User: The target is a TerB family tellurite resistance protein from Bacteroidales, and the binder is a nanobody.

Target sequence: MKVNLNDYFKDFDGQPLRINNEPQIVGHIVAQCLFNGTSIRPSGNQQTDTDKKLRAYRLCMQIMDAEGEIDITAEDAVLIKEAVSGLTPGCYSQVVKLIER

Starting nanobody: EVQVVESGGGLVQPGGSLRLSCAASGFTSSFRDRLLAWYRQAPGNQHERVAIISANGGTDYRDSVKGRFTISRDNAKNTGYLQMNSLKSEDTAVYYCATPRGLRGFPRPGHLYWGQGTQVTVSS

This is the structural model for those sequences.
């Protein structure tokens, strides 16, 4: 599936969401969530968890290197949703809308 | 290869207006999917971001130009614009159109495709 994460998060009024007076780019936040993985739950299986870390890292790099749309798998989309599950309802939903069209 | 070309600069009196254009080509990605920004640099100063427009048309402006400058884009023409109204002497600078090479390191100048710039001079 094709997604474009090179856009601003929008605040409640539909303006670019600002944190510390900087507008927040969706792809930056998604990539950080994948890299840090704080919302990615361990399965308890060491091999599965190691593979998941590697997939999260590769996806993070793909997003950060993208100049526009990226082509992601359904498995990548599931991993993104998990990685961003700790965001606010507004930010989480905006990510889901971008990856689900 | 990627090319970004600015035009529309010139000499104006304080309170005047100019419209800058940015023609962009040679991208492997679609122009409509890219962030587009205007930067400026006065002699002896660092580049500063003036305005940015997202793929969906969301805009952000430097505080000193809010209400006077408007960034826009025409995706059918692969062209960006900066409408500059109520120009002041402190707006004198070379204006650059820029687009990210990717999100890595954005918005740092070394991570952008840049044009050659167009001179804007506001004479007092």

Where is the site?

Model: It spans target loops around Asn4 to Lys10 and Gln15 to Ile25, helical residues including Gly27, His28 and Met64, and an acidic stretch from Asp65 to Glu69. Numbering runs sequentially along each chain, not by an antibody scheme. All structures and binding outcomes here are computed, and none is measured.

User: What does changing the binder's leucine 103 to isoleucine do?

Model: Leu103 in CDR3 rests against target Asn6, Ile25, Gly27 and Met64, and its backbone hydrogen-bonds to that of Met64. The substitution is expected to hurt. No reliable binding pose emerges, so the cause is unclear.

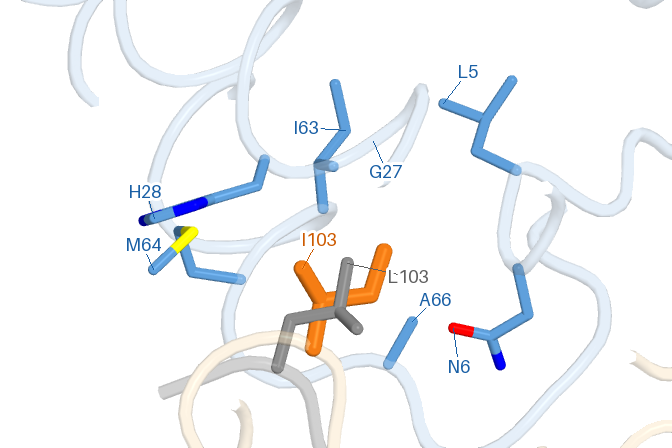
Leucine 103 to isoleucine, with the old side chain gray, the new one orange, and target residues including Asn6, Gly27 and Met64 blue. Here and below, any dashes link polar atoms that lie close in one sampled model; the text counts only contacts that most of the models share.

User: And serine 29 to lysine with arginine 34 to lysine?

Model: In CDR1, Ser29 grazes target Glu67 and Gly68, while Arg34 holds Glu67 by a salt bridge and a hydrogen bond to its backbone. The mutant is a predicted loss, with no dependable pose. Lysine may not reproduce arginine's double grip, though either substitution could be responsible.

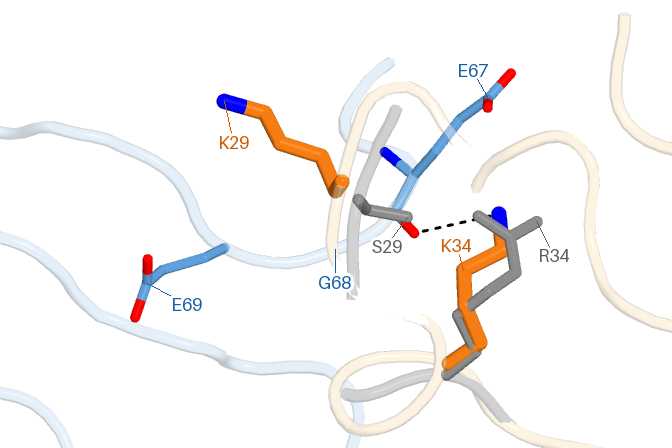
Serine 29 and arginine 34, each to lysine, with target Glu67, Gly68 and Glu69.

User: What about proline 107 to phenylalanine?

Model: Pro107 in CDR3 has no lasting target contact. Predicted binding is essentially unchanged, so the parent sequence, the best so far, stays. The new ring meets target His28 and binder Leu103 reaches Ile63, but lost contacts with target Tyr8 and Ile25 may offset that.

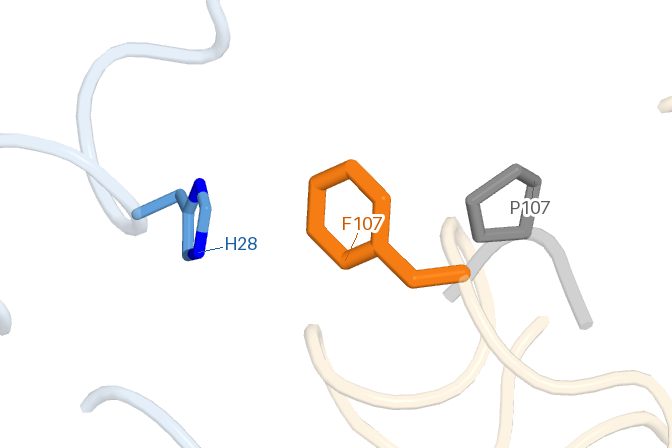
Proline 107 to phenylalanine, with target His28.

User: Leucine 35 to glutamine?

Model: Leu35 in CDR1 lies against target Asn6. This is expected to hurt, and the mutant cannot be placed reliably. A polar amide may be a poor replacement for leucine's nonpolar surface.

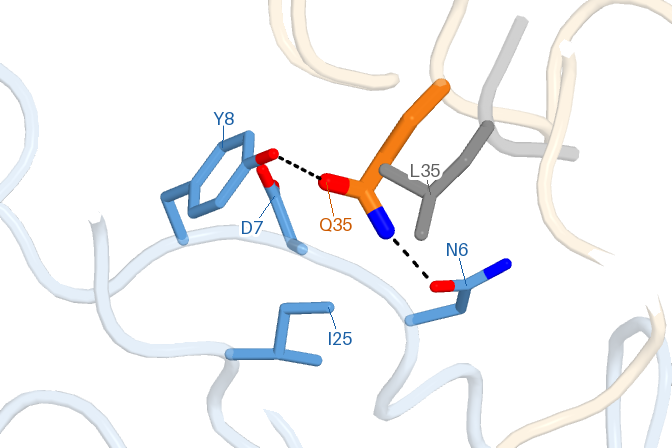
Leucine 35 to glutamine, with target Asn6, Tyr8 and Ile25.

User: Threonine 59 to alanine?

Model: Thr59 in CDR2 only brushes target Pro16. This is a predicted gain and enters the parent sequence. Alanine makes equally little contact, but binder Asp60 now meets Pro16, and binder Asp63 forms a salt bridge with target Arg18. The smaller residue may let its neighbours settle closer.

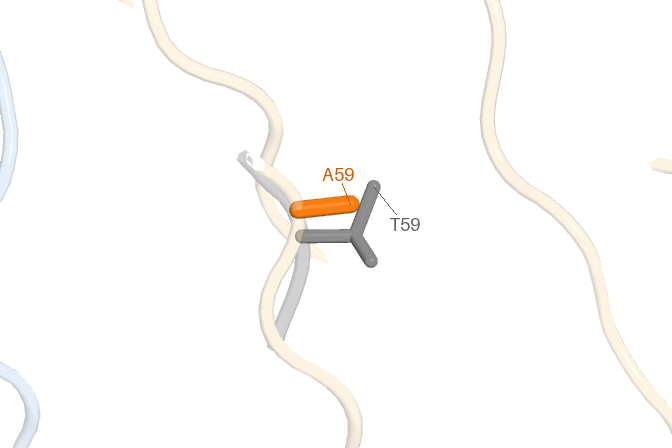
Threonine 59 to alanine, with no target residue near enough to draw.

User: Threonine 28 to histidine, leucine 35 to tyrosine and alanine 55 to valine together?

Model: Thr28 in CDR1 skims target Glu67, Ala55 in CDR2 skims Asn4 and Asn6, and binder Leu35 now contacts Asn6 and Ile25. The result is a large predicted loss, without a credible pose. All three side chains grow, so crowding is plausible, but none can be singled out.

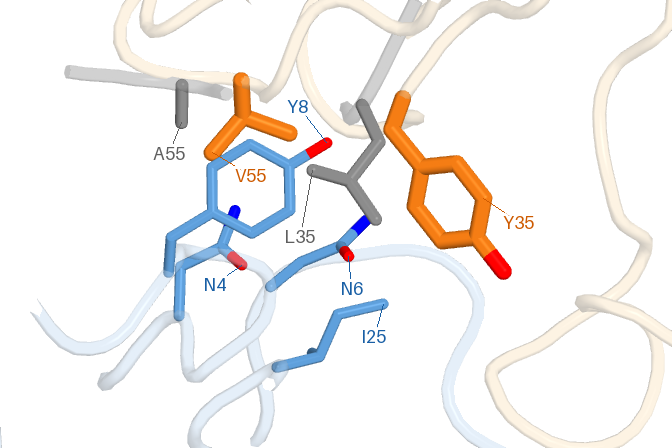
Leucine 35 to tyrosine and alanine 55 to valine, with target Asn4, Asn6, Tyr8 and Ile25.

User: How about serine 54 to aspartate, asparagine 56 to glycine and phenylalanine 106 to tyrosine?

Model: In CDR2, Ser54 and Asn56 hydrogen-bond to target Asp7, and Ser54 also touches Tyr8. Phe106 in CDR3 covers target Ile25 and His28. The set is expected to help and is carried forward. Asp54 pairs with target Lys10 and bonds to the Tyr8 backbone, the binder backbone at 55 and 56 bonds to Asp7, and Tyr106 stays on Ile25. The new bonds may outweigh repulsion between Asp54 and Asp7, though this mutant cannot apportion credit.

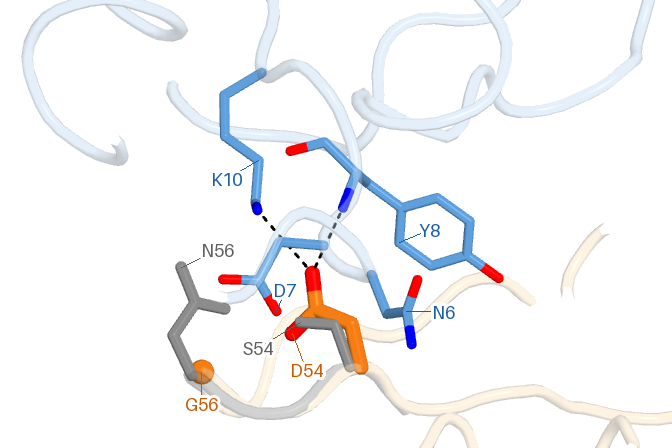
Serine 54 to aspartate and asparagine 56 to glycine, with target Asp7, Tyr8 and Lys10.

User: Glycine 58 to serine?

Model: Gly58 in CDR2 hardly reaches target Tyr8 and Lys10. A predicted gain puts serine in the parent sequence. It leans on Lys10, perhaps filling a small gap, while binder Asp33 gains contact with target Glu69.

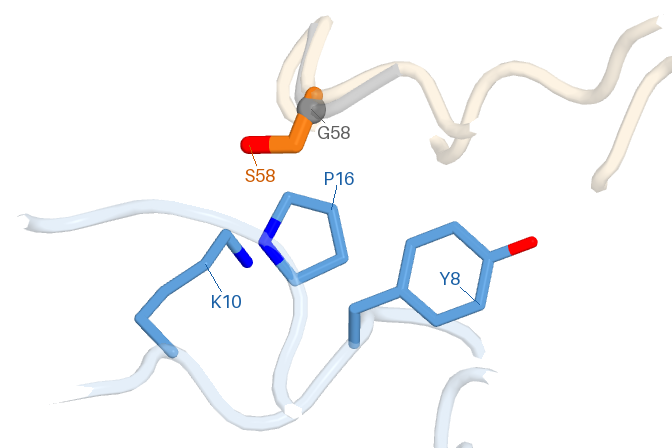
Glycine 58 to serine, with target Tyr8, Lys10 and Pro16.

User: Alanine 55 to serine with leucine 112 to tyrosine?

Model: Ala55 bonds through its backbone to target Asp7, while Leu112 in CDR3 has no stable contact. The pair is expected to help, and both stay. Ser55 adds hydrogen bonds to target Asn4 and Asp7, and binder Tyr106 gains one to Glu22, although binder Gly56 loses its own. Tyr112 finds no steady partner, so serine seems the likelier contributor, but it is not tested alone.

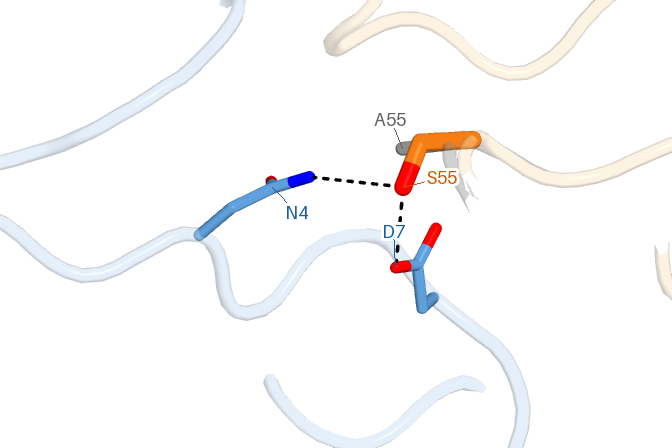
Alanine 55 to serine, with target Asn4 and Asp7.

User: Aspartate 54 to leucine?

Model: Asp54 sits beside target Asp7 and engages Lys10 and the Tyr8 backbone. Replacing it is expected to hurt badly, and no trustworthy pose remains. Leucine can make neither the salt bridge nor the hydrogen bond, which probably costs more than relieving the repulsion saves.

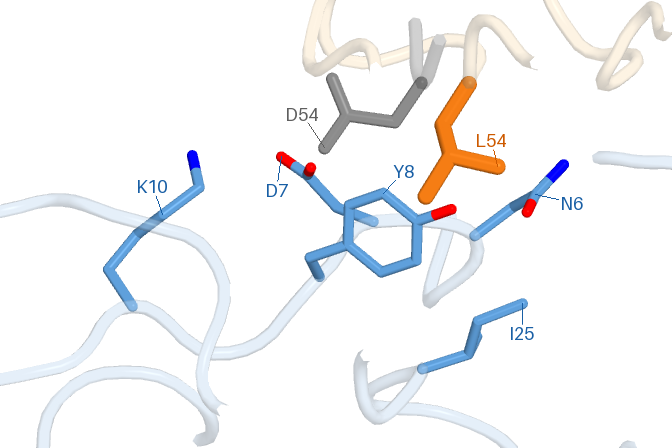
Aspartate 54 to leucine, with target Asp7, Tyr8 and Lys10.

User: Serine 29 to isoleucine?

Model: Ser29 now hydrogen-bonds to the backbone of target Glu67. The substitution brings a predicted loss. Isoleucine lies against Glu67 and Gly68, apparently a poor trade for a hydrogen bond on this polar loop.

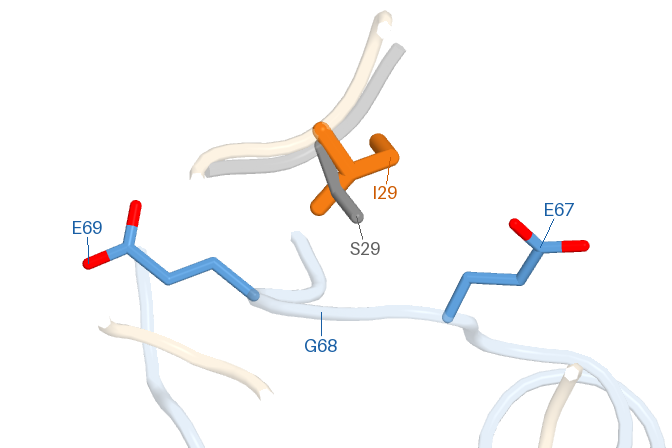
Serine 29 to isoleucine, with target Glu67, Gly68 and Glu69.

User: Alanine 59 to valine?

Model: Ala59 just grazes target Pro16. Valine is expected to hurt. It touches no more than alanine does, and binder Tyr61 and Asp63 lose their links to target Arg18. Valine and threonine both branch near the backbone, which may disturb this segment.

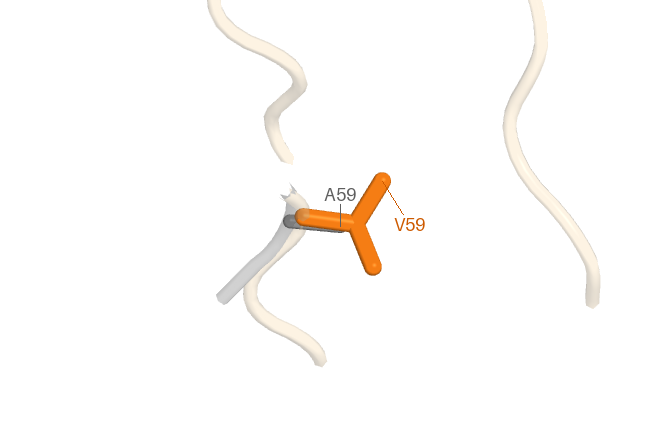
Alanine 59 to valine, with no target residue close enough to show.

User: Leucine 103 to asparagine?

Model: Leu103 is now nestled among target Asn6, Ile25, Gly27, His28 and Met64. The predicted loss is large. Asparagine hydrogen-bonds to Asn6 and the target's Ile63 backbone but gives up much of the packing, and several links to target Tyr8, Lys10 and Arg18 disappear. This pocket seems to need nonpolar bulk.

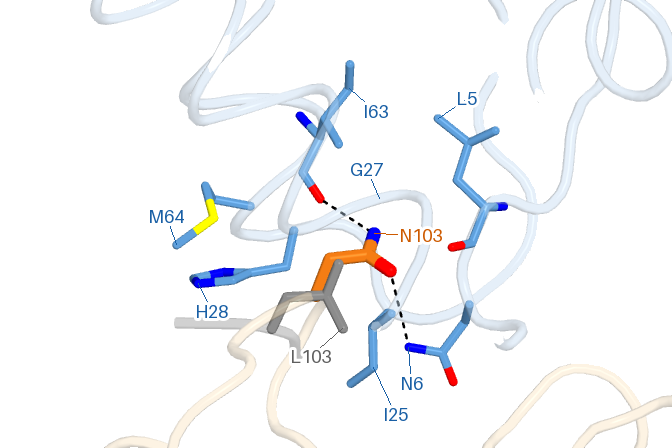
Leucine 103 to asparagine, with target Asn6, Ile25, Ile63 and Met64.

User: What about leucine 103 to isoleucine in the current parent sequence?

Model: Leucine starts with those same pocket contacts. This time isoleucine is a predicted gain and is kept. It retains all the packing partners, adds target Ile63, and bonds through its backbone to His28 instead of Met64. Binder Tyr106 also gains a hydrogen bond to target Tyr8. Since the same substitution is unfavorable in the starting design, the intervening changes probably alter how CDR3 sits.

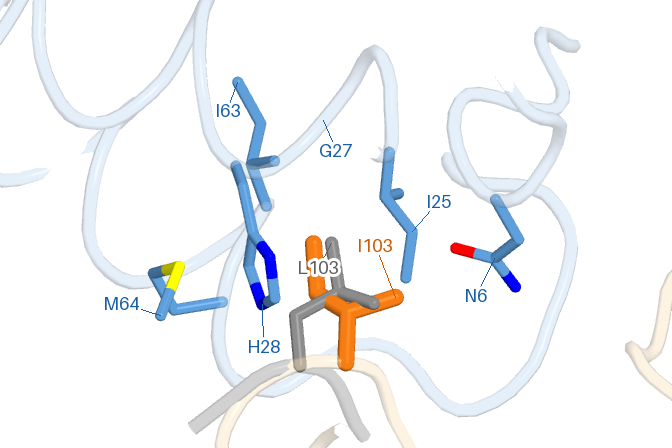
Leucine 103 to isoleucine, with target Ile25, His28, Ile63 and Met64.

User: Arginine 34 to glutamate, tyrosine 106 to methionine and tyrosine 113 to leucine?

Model: Arg34 and CDR3's Tyr113 both bond to target Glu67, while Tyr106 contacts target Tyr8, Glu22, Ile25 and His28. The combination is expected to hurt severely and yields no reliable pose. A negative charge facing Glu67 and the loss of both hydroxyls could each contribute.

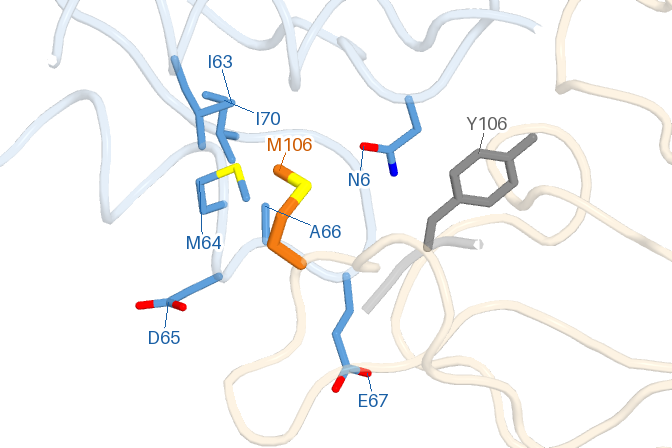
Tyrosine 106 to methionine, overlaid on the parent's pose, with target residues including Asn6, Met64 and Glu67.

User: Aspartate 60 to glutamate?

Model: Asp60 in CDR2 touches target Pro16 and Pro23 and forms a salt bridge with Arg18. The mutant shows a large predicted loss. Glutamate keeps those contacts, but binder Tyr61 loses its backbone bond to Arg18, and binder Tyr106 and Pro107 no longer pack against target Glu22. Extra length may shift the binder, though the contacts hardly explain so large an effect.

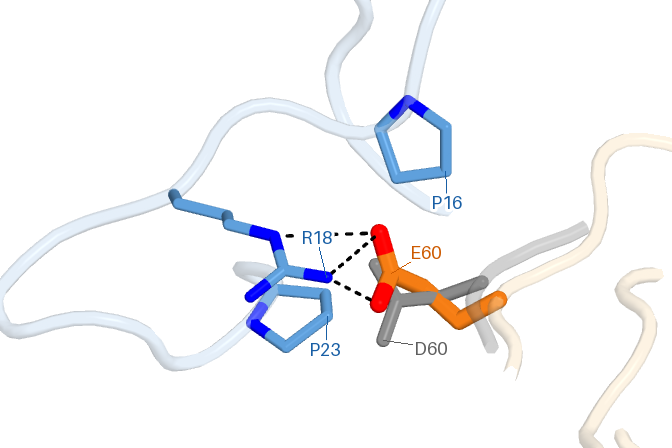
Aspartate 60 to glutamate, with target Pro16, Arg18 and Pro23.

User: And aspartate 60 to serine?

Model: Asp60 again starts against both prolines and Arg18 of the target. Serine is expected to hurt. It offers Arg18 only a hydrogen bond, and the proline contacts and the binder's Tyr61 bond vanish. Both charge and length appear to matter.

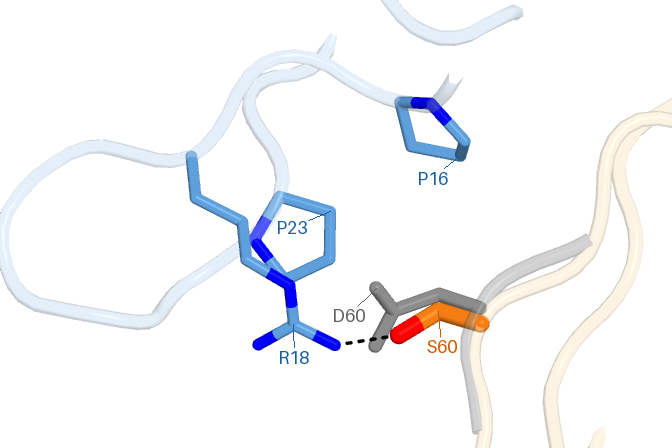
Aspartate 60 to serine, with target Pro16, Arg18 and Pro23.

User: Aspartate 54 to serine?

Model: Asp54 holds target Lys10 and the Tyr8 backbone. Restoring serine gives a predicted loss. It bonds to target Asp7 but forfeits both links, and binder Ser55 loses its Asp7 bonds. This single change suggests that aspartate contributes in its own right.

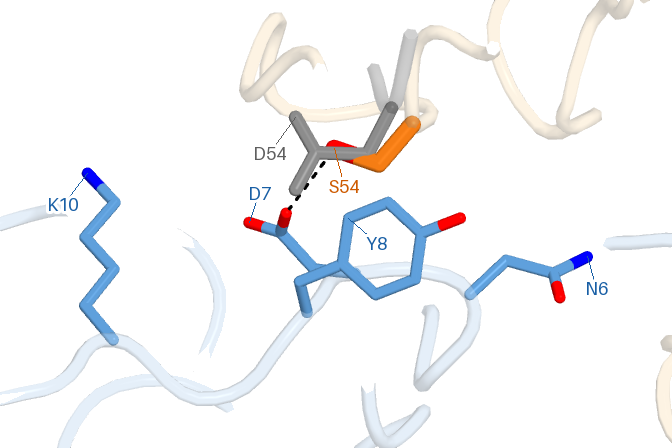
Aspartate 54 to serine, with target Asp7, Tyr8 and Lys10.

User: Which design is best overall?

Model: It carries Asp54, Ser55, Gly56, Ser58, Ala59, Ile103, Tyr106 and Tyr112. It is a large predicted gain over the start, with a confidently modelled interface.

Final sequence: EVQVVESGGGLVQPGGSLRLSCAASGFTSSFRDRLLAWYRQAPGNQHERVAIIDSGGSADYRDSVKGRFTISRDNAKNTGYLQMNSLKSEDTAVYYCATPRGIRGYPRPGHYYWGQGTQVTVSS

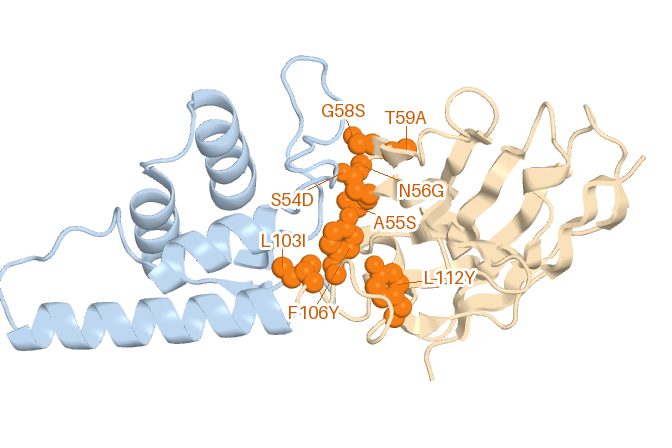
The whole final complex, with the target pale blue, the binder pale orange, and side chains that differ from the start as orange spheres.

User: What does this target want from a binder?

Model: The predictions favor a branched nonpolar residue at binder position 103, isoleucine in the final setting, for the pocket around target Ile25 and Met64. Nearby, binder Leu35 and Tyr106 cover target Tyr8 and Ile25.

Around that core, they favor matched charges: aspartate at 54 for target Lys10, aspartate at 60 for target Arg18, and probably arginine at 34 for target Glu67, though it is never changed alone. Small residues suit CDR2, with serine at 58, alanine at 59, and possibly serine at 55.

They disfavor a polar amide at 35 or 103, nonpolar replacements for the hydrogen bonders at 29 and 54, branching at 59, and a longer or uncharged side chain at 60.